User: The target is a PD-(D/E)XK nuclease superfamily protein from Alphaproteobacteria.

Target sequence: MVNELCHIYNFQERDIDLLLAEELRVNGEFAAWFMDRASPQIPVLGPAFKTRISVVEDGSEADVIACFRRADGGVHRVFIEDKISAPLMPDQLARYQRRAAAEQLRGESKSYSVVLFAPAGYGSGLPDGVLWLTFEEAAVALEQNKNDHRAAYKAEFLRAALPRTSPAARDAHVVDVEPYLADWWEAVYVMLEREFPGFFVPPKTRYPRSVYFSPRTGGMADYLRVDFKGHLGEVDLAIKNVNYADLALCLKGLQLPGSLVENGKSTAIRIAGLEKFVIADGYNVIETKVRAAYAAAAKLLTFWKENRELFDSLALR

Starting minibinder: MTKLDRFEMELYRYVPNHGLVRELIRRMRDNGETLSFSIVESHLQDMGTEDDDFELVMGIAAELA

Backbone model:
């Protein structure tokens, strides 16, 4: 039987949060394993009696907070940060330690632990007192009850996330690659290096099957977005938070490279009438269409650069 | 399962900003809207959506709409 999880392409930290919160609350054997590792000198009575996800307090968000009843009757609180591939932000775990200490001082807990839950190889350089538990260890712990099909499924879930366990300094999301999409983007990049140097599409913004994407290049103002609408044969230069009437007046008398179009609170300059394309046809078949879209984007950005003062006067106000 | 239901499922799978997903889908359902590329685009512009999220959501909309 094919494991259904082999079709999950983009595991999110929230998926891990939910898995952990459930198992700590309902799986006594898993919770005991967890506490033995996370707080070995704190005897507790059973699984967590309370778990919370995405708790925002004091300007920070904890992924999971789990509360355990201590044998002496007090509360032990565990603050858990889940990571798959995204890097730890500077001081993130130290902020959790300070928050946990402040909560203890206020009497909200008798003791606490701060835990990083992440794949093996991730936890280098942790602050003193932070405990690191791995997806690999947790998967083994979940499998101890061989008759628990839910726990076995969650162990498979954790293992399916492992092949993408590099720090995400370059990618916040690993786009799971259908073979023709990888070849397609490689071919686009070769063309871009030759003909449109400086254009790129961040991998984290690429939906695997999309004919829509938003190339970026150096020198673009933060209020711009270039949108390729391959399914519509259109390329837009979107001007964020500038309404149609204001932009039309500001650009009156200029020869526009396209038409002004309203787009919610924003306005775009659109080059339309390009040939539509379907990525599945393969890059060699649609190369001329893709090149035409990038040429349109370059034309729009040149117009913007030549008139930067006008655009800034509206978009930065 | 409607197109909008499928869109919501795909958004939760691929878009890390689940607060954004929840608000977008709430707006579309409150208005009785079906999945439309331009409707999604308009909502994201009105919500002031950050570029990374905008681009990813619109990629999904372009495929599923």
């Amino acid at each position: 039987m094919v494991n259904e999880l082999c079709h999950i392409y983009n595991f999110q930290e929230r998926d891990i949060d939910l898995l952990l919160a459930e198992e700590l609350r309902v799986n006594g054997e898993f919770a005991a394993w967890f506490m033995d590792r996370a707080s070995p000198q704190i005897p507790v009575l059973g699984p967590a009696f309370k778990t919370r996800i995405s708790v925002v307090e004091d300007g920070s968000e904890a992924d999971v907070i789990a509360c355990f009843r201590r044998a002496d009757g007090g509360v032990h609180r565990v603050f858990i940060e889940d990571k798959i591939s995204a890097p730890l932000m500077p001081d993130q775990l130290a902020r959790y330690q300070r928050r946990a200490a402040a909560e203890q001082l206020r009497g909200e807990s008798k003791s606490y632990s701060v835990v990083l839950f992440a794949p093996a190889g991730y936890g280098s350089g942790l602050p003193d007192g932070v405990l690191w538990l791995t997806f690999e260890e947790a998967a083994v712990a979940l499998e101890q009850n061989k008759n628990d099909h839910r726990a076995a499924y969650k162990a498979e879930f954790l293992r399916a996330a492992l092949p993408r366990t590099s720090p995400a300094a370059r990618d916040a999301h690993v786009v799971d690659v259908e073979p023709y999409l990888a070849d397609w983007w490689e071919a686009v990049y070769v063309m871009l290096e030759r003909e449109f140097p400086g254009f790129f599409v961040p991998p984290k913004t690429r939906y695997p099957r999309s004919v829509y994407f938003s190339p970026r290049t150096g020198g673009m103002a933060d209020y711009l977005r270039v949108d390729f609408k391959g399914h519509l044969g259109e390329v837009d230069l979107a001007i964020k938070n500038v309404n149609y009437a204001d932009l039309a007046l500001c650009l009156k008398g200029l020869q526009l490279p396209g038409s002004l179009v309203e787009n919610g609170k924003s306005t775009a300059i659109r080059i339309a009438g390009l040939e539509k394309f379907v990525i599945a046809d393969g890059y060699n078949v649609i190369e001329t269409k893709v090149r035409a879209a990038y040429a349109a984007a370059a034309k729009l950005l040149t117009f913007w650069k030549e008139n930067r003062e006008l655009f800034d006067s509206l978009a930065l106000r | 399962m409607t197109k909008l239901d499928r869109f919501e499922m795909e958004l939760y799978r691929y878009v890390p900003n689940h607060g954004l997903v929840r608000e977008l889908i709430r707006r579309m359902r409150d208005n009785g809207e079906t999945l439309s590329f331009s409707i999604v685009e308009s909502h994201l512009q009105d919500m002031g959506t950050e570029d990374d999220d905008f681009e990813l959501v619109m990629g999904i909309a372009a495929e599923l709409a």

Advisor: All structures and binding effects discussed here are computed predictions, not measurements.

User: Is binding to the target diminished in the binder's Phe37Ile variant?

Advisor: Yes, predicted binding is diminished. Phe37, in helix 3, rests against the target's Tyr212, Lys229, His231 and Leu232, whereas isoleucine reaches only Leu232. The binder shifts, and its Asp46 loses a backbone hydrogen bond to target Lys265. A smaller, branched side chain probably cannot cover this patch.

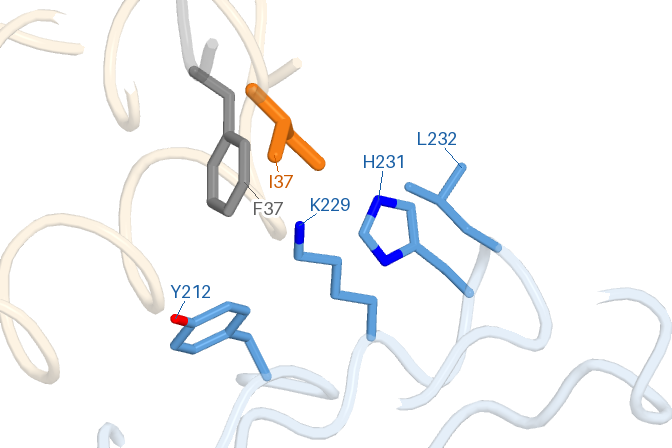
Phe37Ile, with the old side chain gray, the new one orange, and target Tyr212, Lys229, His231 and Leu232 blue. Dashes in these pictures mark polar contacts in a single prediction; the discussion ignores those that don't recur across predictions.

User: What happens to binding if we go with Glu41Leu/Gln45Tyr?

Advisor: It is predicted to get much weaker. In the starting helix 3, Glu41 forms a salt bridge with target Lys229 and a hydrogen bond with Asn263, while Gln45 hydrogen-bonds to target Ser266. The variant cannot be placed reliably, so losing these polar contacts is only a plausible cause.

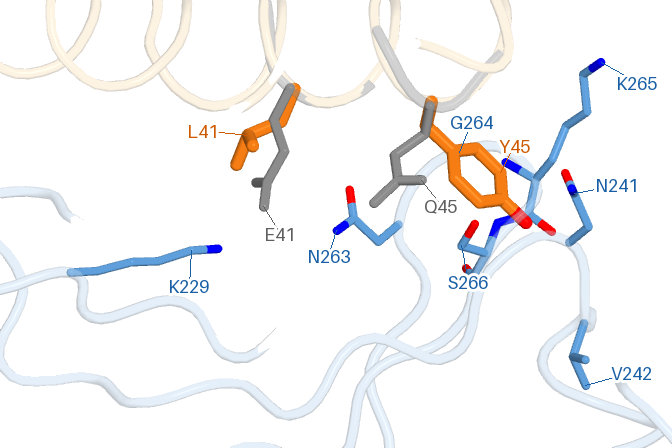
Glu41Leu/Gln45Tyr overlaid on the earlier pose, near target Lys229, Asn263 and Ser266.

User: Would Gly48Asp/Gly59Ser help or hurt the interaction?

Advisor: Help, by prediction, and this design becomes the current lead. In the loop, Gly48 has no stable contact, but aspartate forms a salt bridge with target Lys265 and a hydrogen bond with Asn241. In helix 4, Ser59 keeps glycine's backbone bond to target Ser210, touches Tyr207, and adds hydrogen bonds to Lys204 and the Tyr212 backbone. The pose also moves, and either substitution could supply the gain.

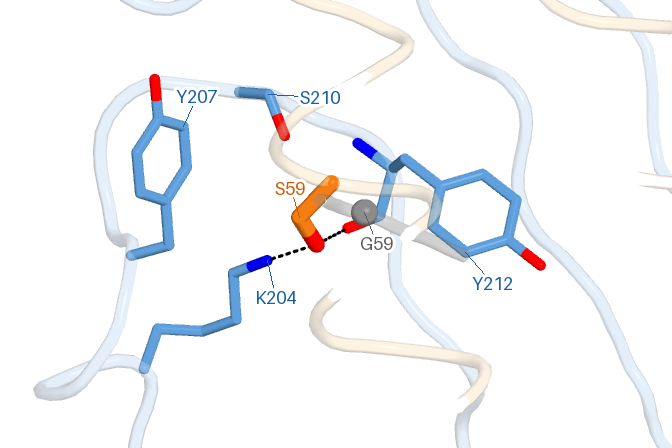
Gly59Ser with target Lys204, Tyr207, Ser210 and Tyr212.

User: Is binding diminished when the current lead takes Phe37Trp?

Advisor: Yes, predicted binding falls sharply, and no dependable pose emerges. The double ring may be too bulky for phenylalanine's place among target Tyr212, Lys229, His231 and Leu232.

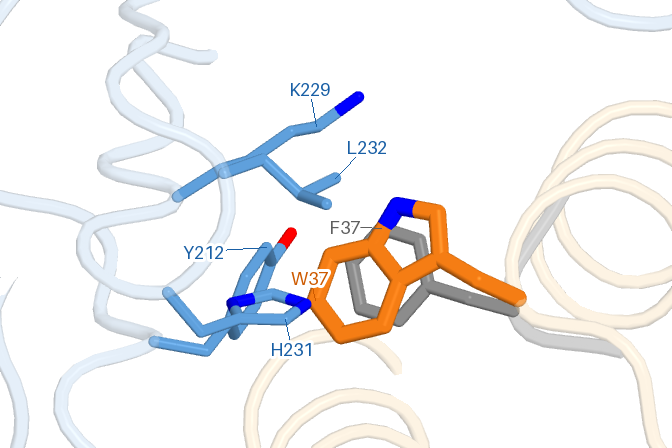
Phe37Trp overlaid on the earlier pose, with target Tyr212, Lys229, His231 and Leu232.

User: What happens with Asp48Gln/Ala62Tyr?

Advisor: Modelled binding gets much weaker, with no trustworthy pose. Glutamine removes the loop charge that pairs with target Lys265, and tyrosine puts a large ring where Ala62, in helix 4, meets target His231. Lost attraction, crowding or both could be responsible.

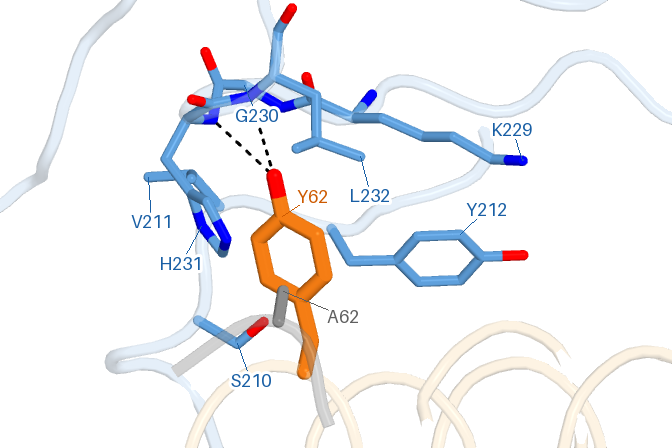
Ala62Tyr with target Ser210, Tyr212 and His231.

User: Would Glu55Gln/Glu63Ile help or hurt?

Advisor: Hurt, and badly, in the prediction. In the current lead's helix 4, Glu55 lies along target Tyr212, Phe213 and Ser214, hydrogen-bonding to the Ser214 backbone, while Glu63 touches target Tyr207 and Arg209. The variant's placement is too uncertain to show which change matters.

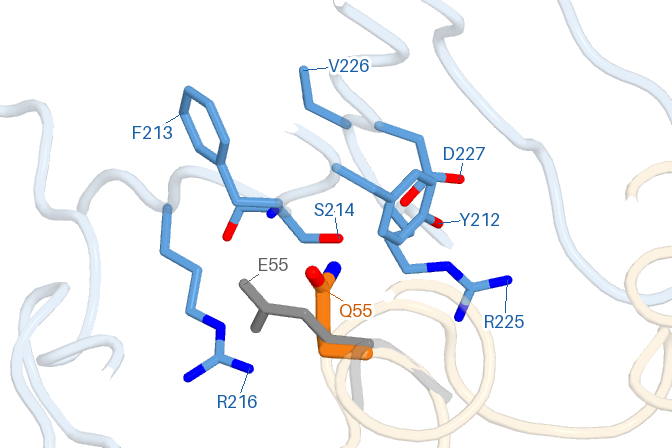
Glu55Gln overlaid on the earlier pose, near target Tyr212, Phe213 and Ser214.

User: Is binding diminished in the Phe37Tyr variant?

Advisor: Yes, it is computed to be weaker. Tyrosine keeps phenylalanine's neighbours, but the binder shifts and its Ser59 loses the backbone bond to target Ser210. Binder Glu10 and Glu63 gain salt bridges to target Arg209, apparently without compensating. The added hydroxyl may disturb how the binder sits.

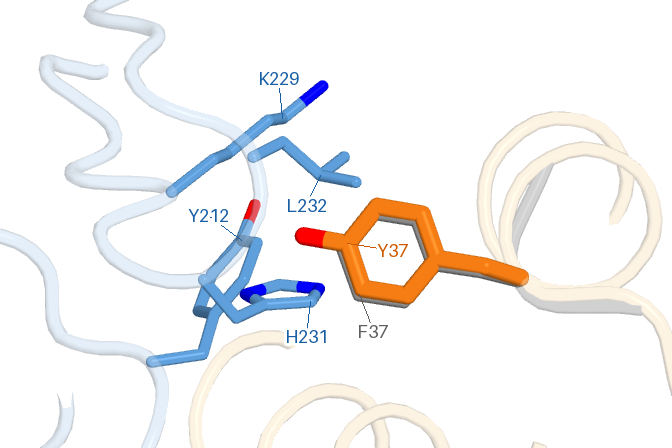
Phe37Tyr, with the old binder overlaid on the new pose, beside target Tyr212, Lys229, His231 and Leu232.

User: What happens if we go with Glu55Tyr?

Advisor: Predicted binding gets far weaker. Tyrosine still lies against target Tyr212, Phe213 and Ser214 and also reaches Thr205, but the hydrogen bond to the Ser214 backbone disappears and the pose changes. A bulky ring probably fits poorly here, despite touching more of the target.

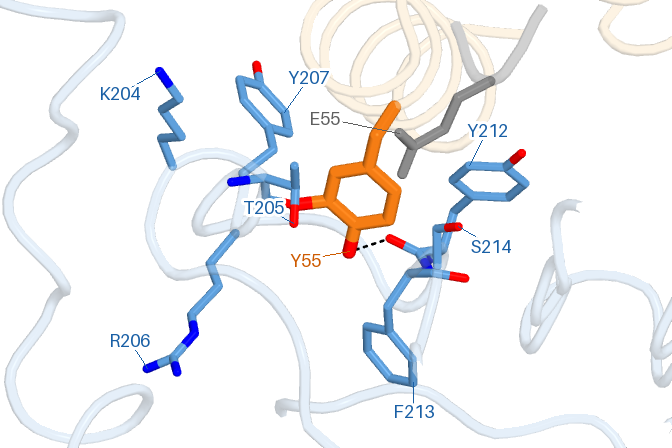
Glu55Tyr with target Thr205, Tyr212, Phe213 and Ser214.

User: Would Gln45Glu help or hurt?

Advisor: It is predicted to help, and it joins the current lead. Glutamate retains glutamine's contacts with target Asn263 and Ser266 and adds a salt bridge to Arg225. As the binder resettles, its Ser42 gains hydrogen bonds to target Asn263, while its Asp51 gives up a bridge to Arg225. Adding charge while keeping the shape seems to suit this site.

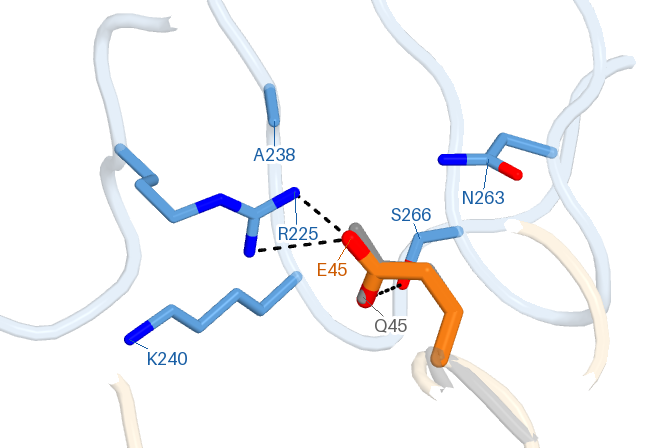
Gln45Glu, with the old binder overlaid on the new pose, near target Arg225, Asn263 and Ser266.

User: Is binding diminished in the Glu55Pro/Glu63Val variant?

Advisor: No; predicted binding is enhanced, and both substitutions carry forward. Proline gives up glutamate's hydrogen bond and nestles against target Thr205 and Ser214. Valine keeps the contact with target Tyr207 and adds Ser210. In the shifted pose, binder Asp52 gains a salt bridge to target Lys204 and binder Asp51 a backbone bond to target Arg216, though Ser59 loses some hydrogen bonding. Proline may steady the start of helix 4, but its effect cannot be separated from valine's.

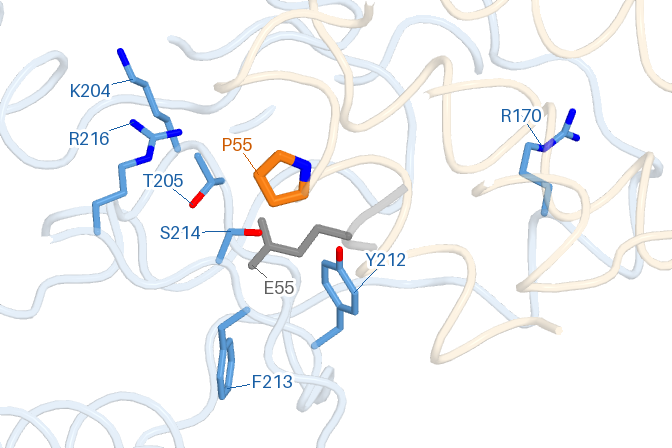
Glu55Pro with target Thr205, Tyr212, Phe213 and Ser214.

User: What happens with Glu41Asp/Asp51Ser?

Advisor: Binding is expected to get much weaker, and no reliable pose is found. Aspartate may be too short to reach target Lys229 and Asn263 as Glu41 does, while serine removes the loop charge paired with target Lys240. Either could explain the drop.

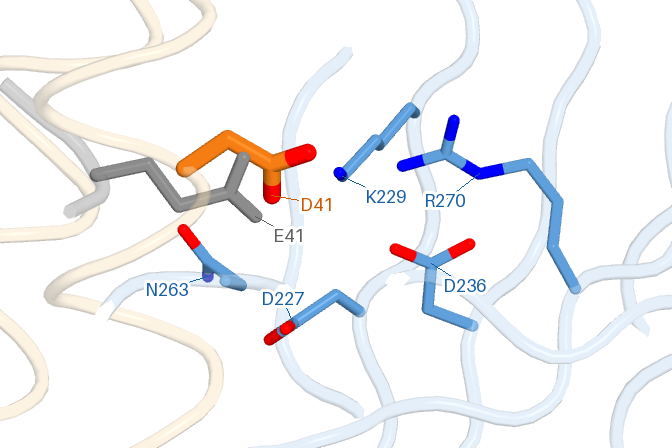
Glu41Asp overlaid on the earlier pose, near target Asp227, Lys229, Asp236 and Asn263.

User: Would Asp52Asn/Ala62Leu help or hurt?

Advisor: Hurt considerably, as modelled. In the loop, asparagine hydrogen-bonds to target Arg216 but lacks aspartate's salt bridges to Lys204 and Arg216. Leucine touches target His231 as alanine does, yet the binder moves and its Ser59 loses contacts with target Ser210 and Tyr212. Lost charge and added bulk are both plausible causes.

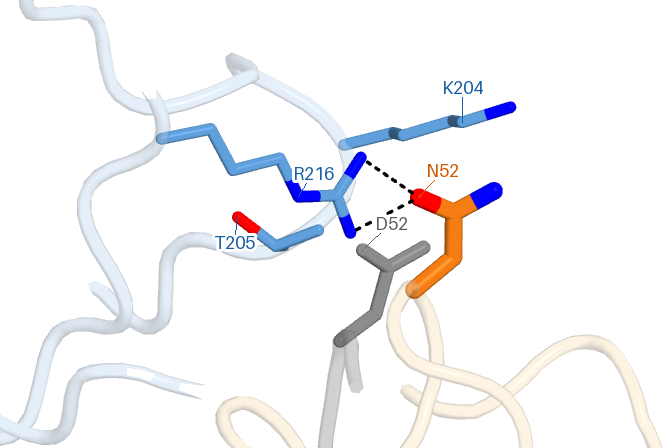
Asp52Asn with target Lys204, Thr205 and Arg216.

User: Is binding diminished in the Ser38Asp variant?

Advisor: No, it is predicted to be about the same, so the current lead stays. Ser38, in helix 3, only grazes target Asn263, and aspartate finds no lasting partner, although the pose shifts.

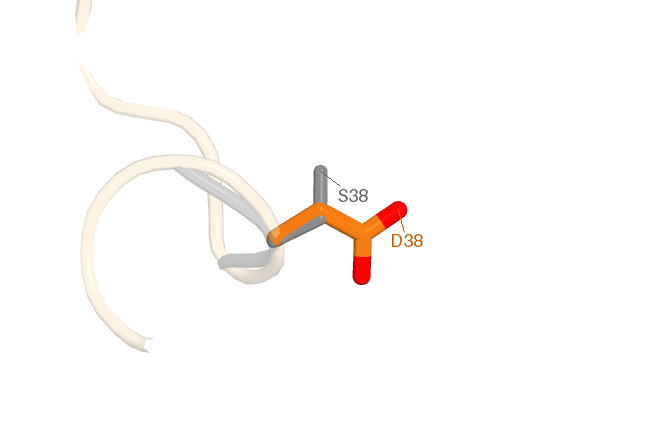
Ser38Asp, with the old binder overlaid on the new pose and no target residue near enough to draw.

User: What happens if we go with Phe54Pro?

Advisor: Computed binding gets far weaker. Phe54, in helix 4, lies against target Arg225, which proline scarcely reaches. The binder shifts, and helix 3 loses contacts with target Asn263, Lys265 and Ser266. Aromatic rings pair well with arginine's flat end, so the missing ring probably matters, though proline may also distort the backbone.

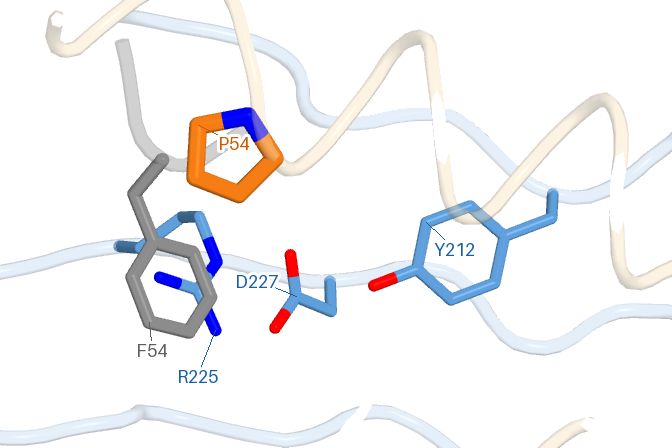
Phe54Pro with target Tyr212, Arg225 and Asp227.

User: Would Glu45Gln help or hurt?

Advisor: Hurt, according to the prediction. Glutamine keeps the hydrogen bond to target Ser266 but loses the salt bridge to Arg225, and binder Ser42 loses its backbone bond to target Asn263. This reversal supports the value of a negative charge here.

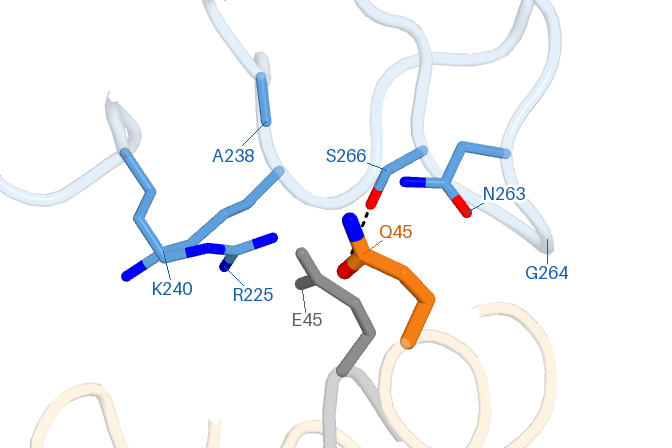
Glu45Gln with target Arg225, Asn263 and Ser266.

User: Is binding diminished in the Met9Ile/Glu45Gln variant?

Advisor: Yes, modelled binding is diminished. In helix 1, Met9 has no consistent partner, while isoleucine touches target Glu137 in a shifted pose. Gln45 still meets target Asn263 and Ser266 but lacks the Arg225 bridge, a loss the new contact apparently cannot offset.

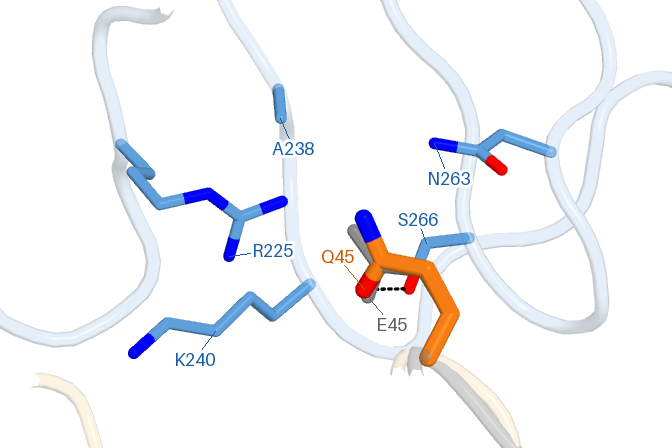
Glu45Gln, with the old binder overlaid on the new pose, beside target Arg225, Asn263 and Ser266.

User: Which design is best overall?

Advisor: The one carrying Gln45Glu/Gly48Asp/Glu55Pro/Gly59Ser/Glu63Val. It is predicted to bind far better than the starting design, with a confidently modelled interface.

Final sequence: MTKLDRFEMELYRYVPNHGLVRELIRRMRDNGETLSFSIVESHLEDMDTEDDDFPLVMSIAAVLA

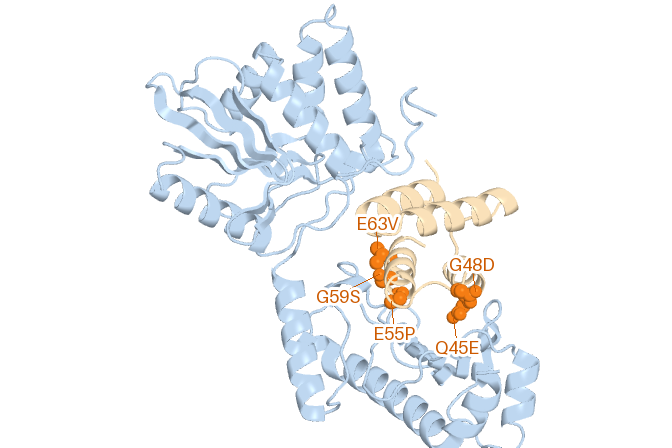
The whole final complex, with the target pale blue, the binder pale orange and the substituted side chains as orange spheres.

User: What does this target want from a binder?

Advisor: The predictions favor acidic side chains along helix 3 and the following loop, facing the target's basic residues. Binder Glu45, paired with target Arg225, has the clearest support. Binder Glu41, Asp48, Asp51 and Asp52 meet target Lys229, Lys265, Lys240 and the Lys204 and Arg216 pair, respectively, though their evidence comes from double substitutions.

They also favor phenylalanine at binder position 37, against the target patch around Tyr212 and His231, and at 54, against target Arg225. Elsewhere in helix 4, the preferred design has compact residues: Pro55, Ser59, Ala62 and Val63, whose individual contributions remain unresolved.

The predictions argue against isoleucine, tyrosine or tryptophan at 37, proline at 54, tyrosine at 55 and removing the charge at 45. Less certainly, they discourage replacing Glu41, neutralizing the loop aspartates or enlarging Ala62.